User: The site on this target, a thioredoxin from Pseudomonadota, is mostly helical, with greasy side chains lying among charged ones. How can a nanobody cover the first kind while satisfying the second?

Target: MSDTTVPRFFEQFPMRRVRETVLDAVLAEPDDGLSILFLWGRDCPNCDIAKGALLLARERFQWSRVRWLHDNVYEDPAMATRFGLHGIPAFFVFCGTRKLGRITSWPSAEAFAQAIEGQLAALAPAQG

Starting nanobody: QVQLVESGGGLVQAGGSLRLSCAASGSISDALIVGWYRQAPGKQRELVAAILFGRITIYADSVKGRFTLSRDNAKNTVYLQMNSLKPEDTAVYYCNVLDDGDYWGQGTQVTVSS

In silico complex, binder last:
């Protein structure tokens, strides 16, 4: 088993590591918001662009009702197989165990944020 | 702890040039992000230019072709060359380094007169 060093990105943008074998259980945990699953791998320039964009605007992307999950698909090929990945990075958005959609290329930071904020606004309201 | 000191700001006529410098008190060669932001009065701070992961340079659309970001790792210094300046470039410019923490300079004023 190779020694996997967590990239320094995750020190500044914390996400929960989730392997495919436990993904269903993690998504089934009680949660009234969204989960975003970030799939990435080493030596991936497009993953670096996405990570950089997340860091540059990290205060906006750390929504209180969003749980960020991640997996390195080069270390967990079952995750890539599960989602039929033809490339990385990829972002999958869930409400509980229900997949709402995927983002397979980094759009602008504004477009990404608006897509997630739109889904958050469509959730069951925080009103009493 | 990294301290950042900006210099090179000032008053310039539209069409002119300025070069901003940011001297870091320690190494920035391994920083996740090194770059410049700006904030005009009454506006939100916005990204101007950044070097990501030491190798990917990006620019705000409003400055592409006019501004050039560079760095000298031996001197722990970041530069922003600003050409063809416009009044809308008037702002306080801040150096930013994201490494083991998020470090910001005190800012340097750039004022572009018409």
């Amino acid at each position: 088993m190779s020694d996997t060093t967590v990239p320094r990105f995750f020190e500044q943008f914390p996400m929960r590591r989730v392997r495919e074998t436990v993904l269903d259980a993690v998504l089934a945990e009680p949660d009234d918001g969204l989960s975003i699953l970030f799939l990435w791998g080493r030596d991936c320039p497009n993953c670096d662009i996405a990570k950089g964009a997340l860091l540059l605007a990290r205060e906006r992307f750390q929504w209180s009702r969003v749980r960020w999950l991640h997996d390195n698909v080069y270390e967990d090929p079952a995750m890539a197989t599960r989602f039929g990945l033809h490339g990385i990075p990829a972002f999958f958005v869930f409400c509980g165990t229900r997949k709402l959609g995927r983002i397979t290329s980094w759009p602008s930071a504004e477009a990404f944020a608006q897509a997630i904020e739109g889904q958050l606004a469509a959730l069951a309201p925080a009103q009493g | 702890q990294v301290q950042l000191v900006e210099s090179g700001g000032g008053l310039v006529q539209a069409g002119g040039s300025l070069r901003l410098s940011c001297a870091a008190s320690g190494s920035i060669s391994d920083a996740l992000i090194v770059g410049w932001y700006r904030q005009a009065p009454g506006k939100q701070r916005e990204l101007v230019a950044a070097i990501l992961f030491g190798r990917i340079t990006i620019y705000a659309d409003s400055v592409k072709g006019r501004f050039t970001l560079s760095r000298d790792n031996a001197k722990n210094t970041v530069y922003l060359q600003m050409n063809s300046l416009k009044p809308e470039d008037t702002a306080v410019y801040y150096c930013n380094v994201l490494d083991d923490g998020d470090y910001w300079g005190q800012g340097t004023q750039v004022t572009v007169s018409s």

Expert: At the start, the nanobody's L32, I33, L52, F53 and L98 gather around the target's G52, L55 and L56. Its R55, D99 and D102 form salt bridges with the target's D48, R8 and R58, respectively. Numbering runs sequentially along each chain, not by an antibody scheme. Every structure and effect described here is a computer prediction, not a measurement.

User: What does I33L + D102S do to the nanobody? I33 in CDR1 rests on the target's L55 and L56, and D102 in CDR3 pairs with its R58.

Expert: Computed binding goes down sharply, and no reliable pose emerges. The lost charge pair or leucine's different branching could be responsible.

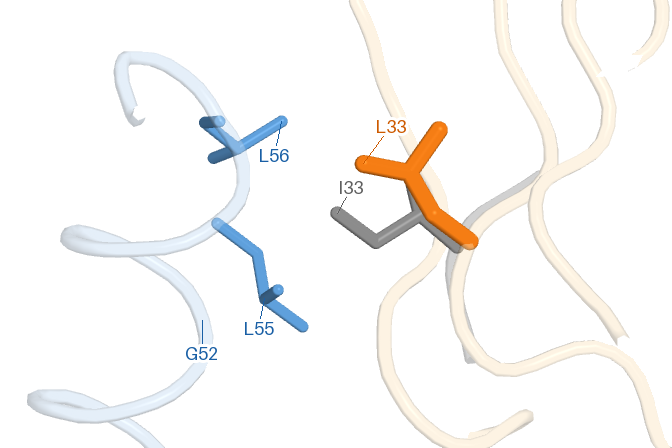
I33L beside the target's G52, L55 and L56, with the old side chain gray, the new one orange and target residues blue. Each close-up shows one of several predicted models, with close polar atoms joined by dashes; the text counts only contacts that most of the models share.

User: And I56T + D100Y? I56 in CDR2 grazes the target's P45 and D48, while D100 in CDR3 hardly reaches its R8 and Q12.

Expert: This mutant is predicted to stabilize the complex greatly and becomes the best design so far. T56 hydrogen-bonds to the target's D48 and lies against I49, while Y100 leans on the target's R8. The nanobody's F53 also gains the target's T5 and F9. A hydroxyl plausibly suits the neighboring carboxylate better than a hydrocarbon does, though either substitution may contribute.

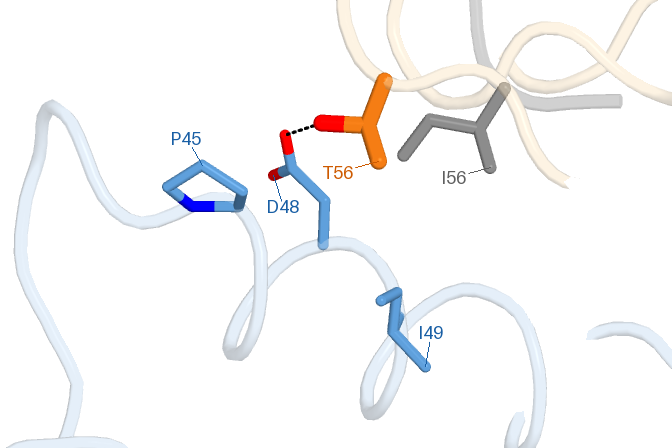
I56T with the target's P45, D48 and I49.

User: From there, what about L32I + I33E? L32 touches the target's T5 and R8, and I33 its L55 and L56.

Expert: The pair is predicted to destabilize the complex severely, leaving no trustworthy pose. Burying a carboxylate against leucines is probably costly, but L32I may matter too.

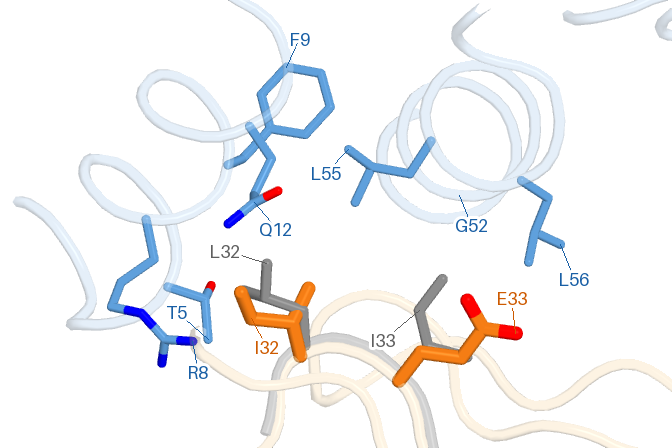
L32I + I33E laid onto the earlier design's pose, with the target's R8, L55 and L56.

User: How does T56V + L98Q fare? T56 hydrogen-bonds to the target's D48, and L98 in CDR3 touches its L55.

Expert: Computed binding falls steeply, and the pose is uncertain. Valine has threonine's shape without the hydroxyl, and glutamine brings a polar group to a greasy contact, so both are suspects.

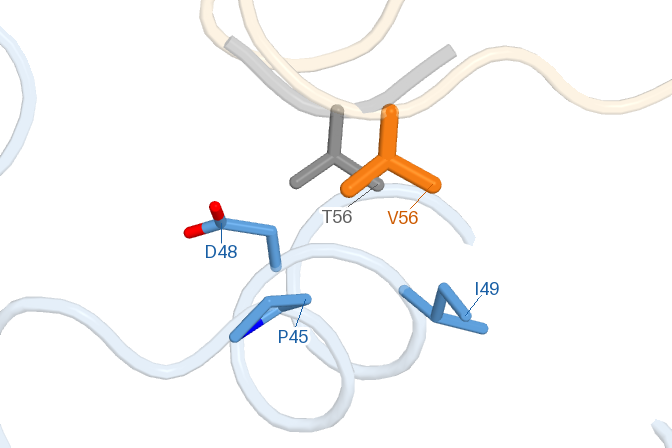
T56V with the target's P45, D48 and I49.

User: What about L52F + Y100K? L52 in CDR2 sits on the target's I49 and G52, and Y100 on its R8.

Expert: Computed binding goes up, making this the best design so far. F52 spans the target's D48, I49, G52 and L56, and K100 makes a backbone hydrogen bond to the target's Q12. Glycine leaves an open spot on the helix that a broad ring may cover well, although the substitutions share the credit.

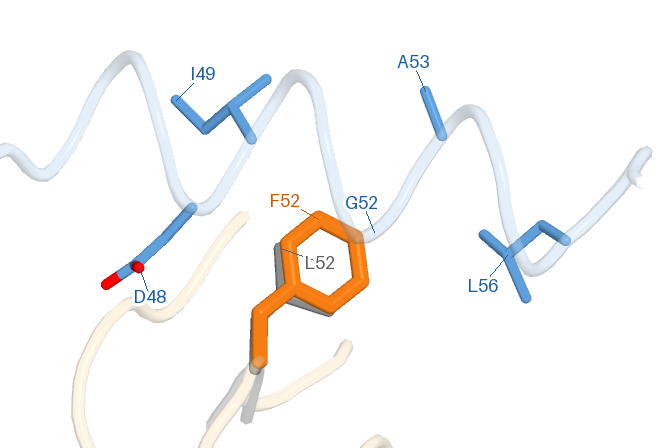
L52F with the target's D48, I49, G52 and L56.

User: Suppose T56I + K100D restores those starting residues. T56 currently bonds to the target's D48, and K100 to its Q12.

Expert: The reversal is predicted to destabilize the complex heavily. I56 still touches the target's P45, D48 and I49, but both hydrogen bonds vanish and D100 only skims the surface. Since F52 remains, the ring apparently cannot make up for these losses.

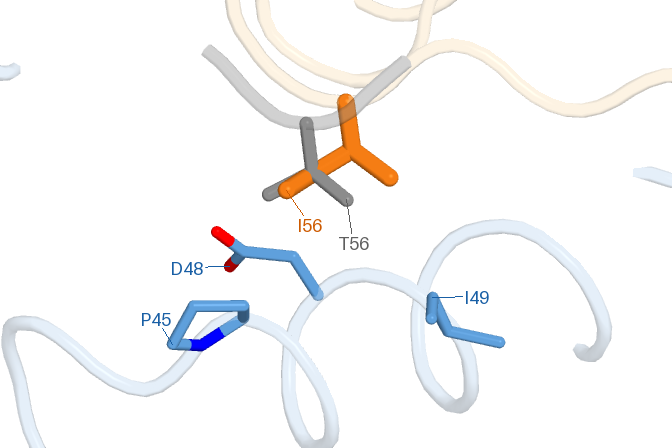
T56I with the target's P45, D48 and I49.

User: What happens with R55W + I58R in CDR2? R55 forms salt bridges with the target's D3 and D48, and I58 touches its I49.

Expert: Computed binding drops a long way, with no dependable pose. Tryptophan cannot balance the aspartates, and the new arginine puts charge beside a hydrophobic residue. Either may explain it.

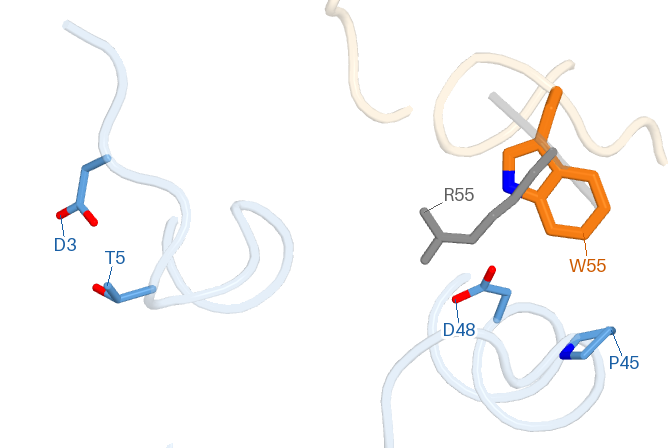
R55W with the target's D3 and D48.

User: And A31S + I33L? A31 brushes the target's R8, while I33 contacts its G52, L55 and L56.

Expert: Computed binding goes down substantially. S31 stays as peripheral as alanine, while L33 keeps the target's leucines but loses G52. Isoleucine's shape may fit better, though the contacts change little for so large an effect.

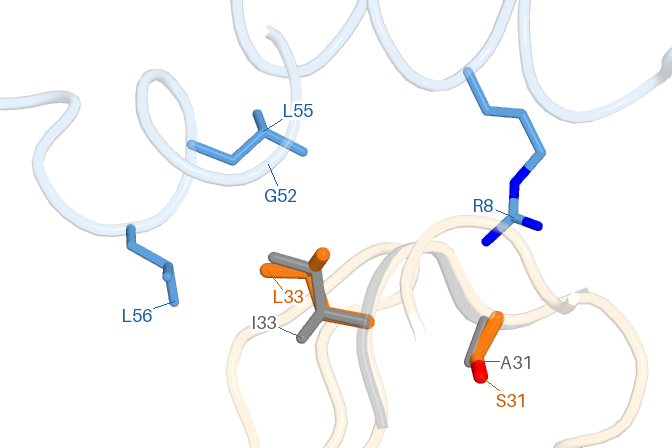
A31S + I33L with the target's R8, G52, L55 and L56.

User: How about F52M + R55N? F52 covers the target's surface around G52, and R55 pairs with its D3 and D48.

Expert: A large destabilization is predicted, and the complex has no clear pose. Methionine lacks the flat ring, and asparagine lacks arginine's reach and charge, so both contacts may suffer.

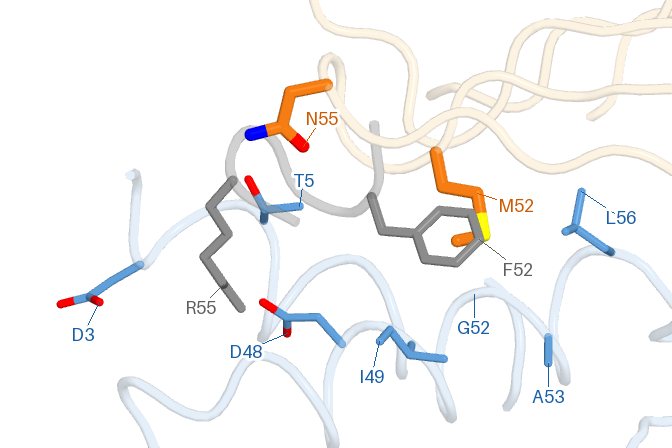
F52M + R55N with the target's D3, D48, I49, G52 and L56.

User: What of R55F + L98I? R55 has those same salt bridges, and L98 rests on the target's L55.

Expert: Computed binding is far lower, without a credible pose. L98I keeps a hydrocarbon in place, so the missing positive charge seems the likelier cause, though it is not isolated.

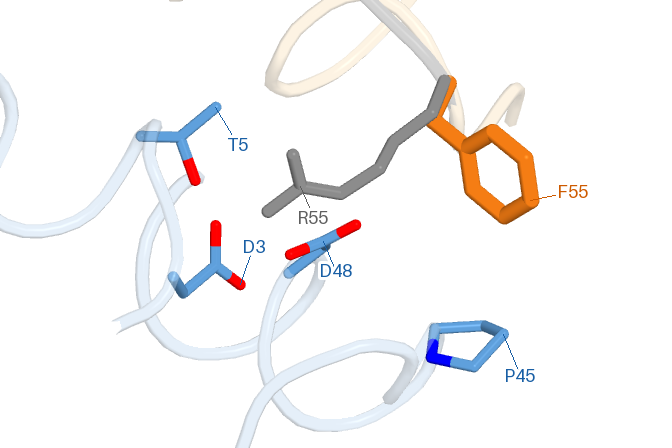
R55F with the target's D3 and D48.

User: And T57I + K100S? T57 in CDR2 has no lasting contact with the target, and K100 bonds through the backbone to the target's Q12.

Expert: Computed binding goes down, so the best design so far stands. I57 also stays off the target, and S100 loses the hydrogen bond. Lysine may help position the loop, but an indirect effect of T57I is possible.

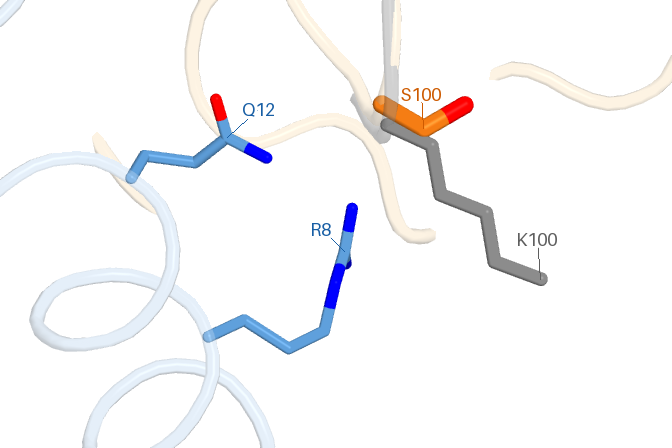
K100S with the target's R8 and Q12.

User: What does I33V + F52V do? Both original residues touch the target's G52 and L56, with I33 also on its L55 and F52 on its D48 and I49.

Expert: It is predicted to destabilize the complex markedly. V33 loses the target's G52, V52 loses its D48 and I49, and the nanobody's T56 no longer hydrogen-bonds to D48. Framework residues Y37 and L47 meet the target's L56, suggesting that the smaller side chains let the nanobody shift.

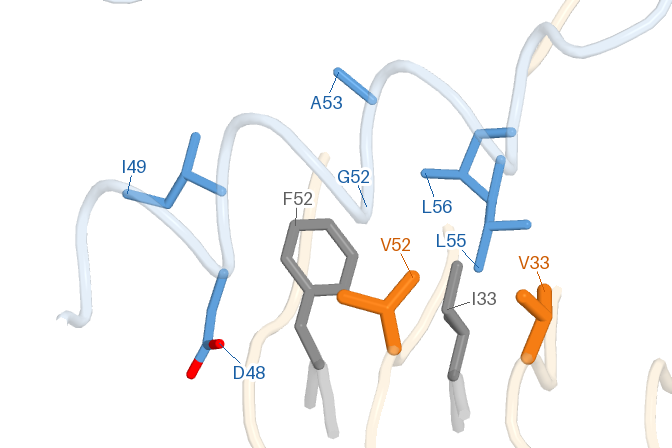
I33V + F52V with the target's D48, I49, G52, L55 and L56.

User: What about D30R + F53S? D30 in CDR1 makes a backbone hydrogen bond to the target's R8, and F53 in CDR2 nestles among its T5, F9, D48, K51, G52 and L55.

Expert: Computed binding plunges. R30 keeps the backbone bond, but S53 makes no consistent contact, and the nanobody's F52 slips off the target's I49 and L56. Losing the ring probably matters most, though R30 may also repel the target's R8.

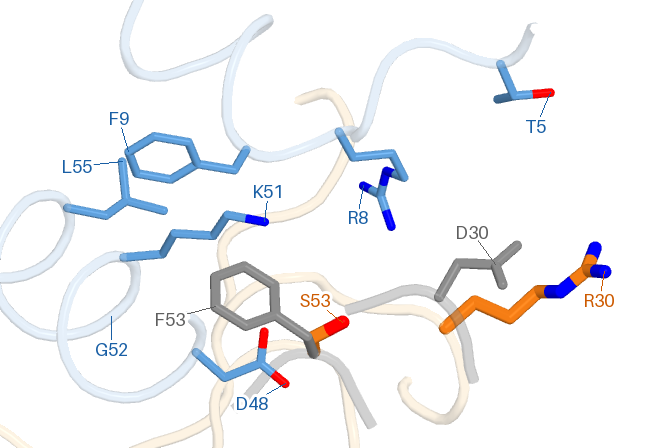
D30R + F53S with the target's T5, R8, F9, K51 and L55.

User: And D30Y + F52D? D30 bonds to the target's R8, and F52 lies across its D48, I49, G52 and L56.

Expert: The complex is predicted to be strongly destabilized, and its arrangement is unresolved. Aspartate would face a greasy patch and the like charge of the target's D48, a plausible penalty whatever Y30 does.

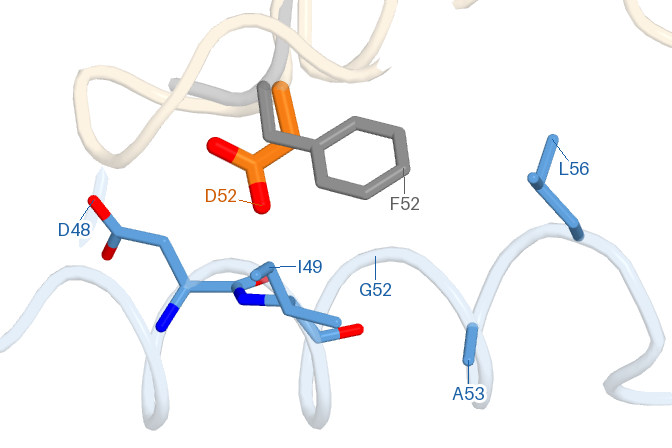
F52D laid onto the earlier design's pose, with the target's D48, I49, G52 and L56.

User: How does I33L + T57I compare? I33 meets the target's G52, L55 and L56, while T57 stays clear.

Expert: Computed binding goes down by a wide margin. L33 again misses the target's G52, and I57 adds no contact. Every mutant containing I33L falls sharply, whatever accompanies it, which suggests that branching matters here.

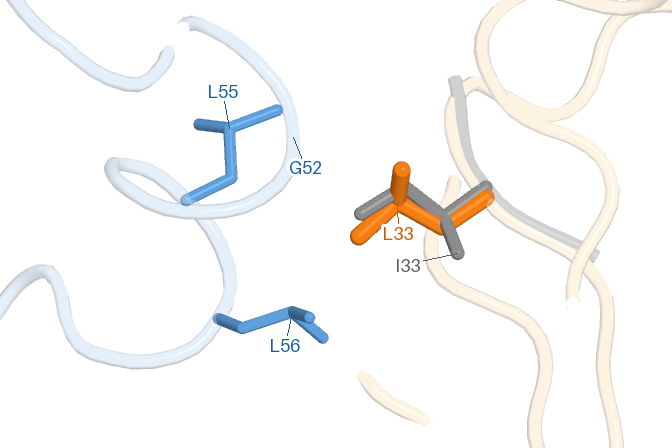
I33L with the target's G52, L55 and L56.

User: What about D30W + F52G? D30 holds the target's R8 through the backbone, and F52 covers its G52 and neighbors.

Expert: Computed binding falls greatly, and no convincing pose appears. Glycine would leave the patch bare and could loosen CDR2, while tryptophan's bulk may add its own cost.

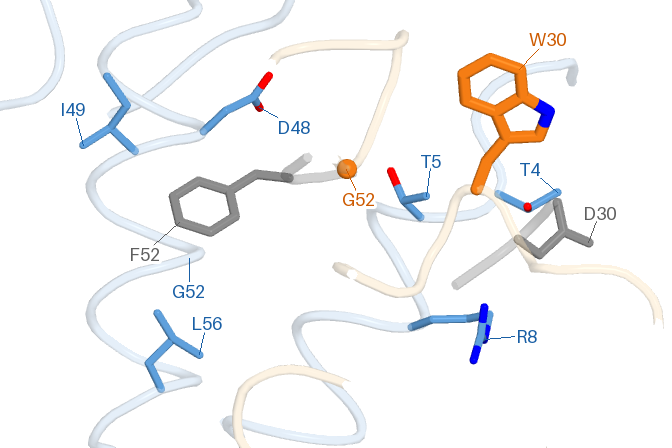
D30W + F52G laid onto the earlier design's pose, with the target's R8, I49, G52 and L56.

User: And F52Q + F53W? Both rings touch the target's D48 and G52, with F52 reaching its I49 and L56, and F53 its T5, F9, K51 and L55.

Expert: This is predicted to destabilize the complex considerably. Q52 hydrogen-bonds to the backbone of the target's G52 but gives up its other partners, and W53 retains only the target's T5 and L55. The nanobody's R55 also loses its salt bridge to the target's D48. New hydrogen bonds, including some from framework Y37, apparently cannot replace the close fit.

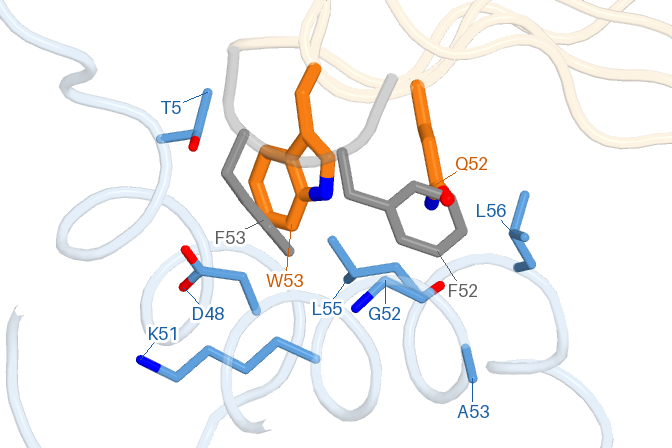
F52Q + F53W with the target's T5, D48, G52, L55 and L56.

User: What does R55L + I58V do? R55 pairs with the target's D3 and D48, and I58 touches its I49.

Expert: Computed binding goes down steeply, with no reliable pose. As with every replacement tried for R55, the charge is gone, a likely cause, although the shorter V58 could contribute.

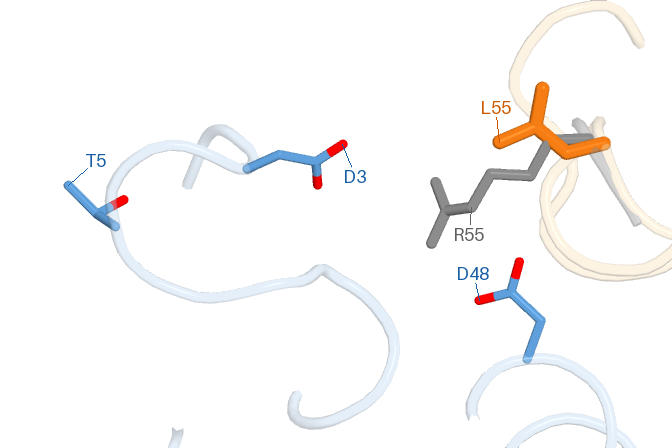
R55L with the target's D3 and D48.

User: Which design is best overall, and what does this target want?

Expert: The best carries L52F + I56T + D100K relative to the start. Its computed binding is far higher, and its interface is predicted with confidence.

Final nanobody: QVQLVESGGGLVQAGGSLRLSCAASGSISDALIVGWYRQAPGKQRELVAAIFFGRTTIYADSVKGRFTLSRDNAKNTVYLQMNSLKPEDTAVYYCNVLDKGDYWGQGTQVTVSS

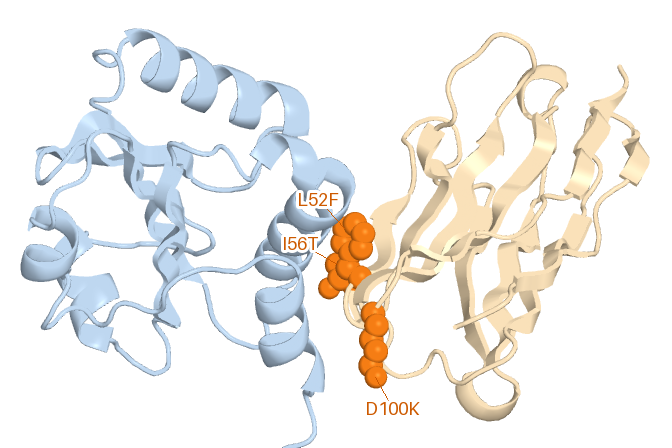
The whole final complex, with the target pale blue, the nanobody pale orange and side chains that differ from the start as orange spheres.

The predictions favor a closely fitted hydrophobic center, with the nanobody's F52, F53 and I33 around the target's G52, its L32 and L98 on the target's L55, and its I58 on the target's I49. At the acidic edge, they favor a long cation at position 55 for the target's D3 and D48, and threonine's hydroxyl at 56 for D48. At the other edge, the nanobody's D30 and D99 hold the target's R8, and K100 bonds through the backbone to the target's Q12.

They argue against smaller or polar side chains at the nanobody's 52 and 53, tryptophan at 53, any tested replacement of I33, a neutral residue at 55, and a pure hydrocarbon at 56. Because the substitutions come in pairs, each preference remains an inference.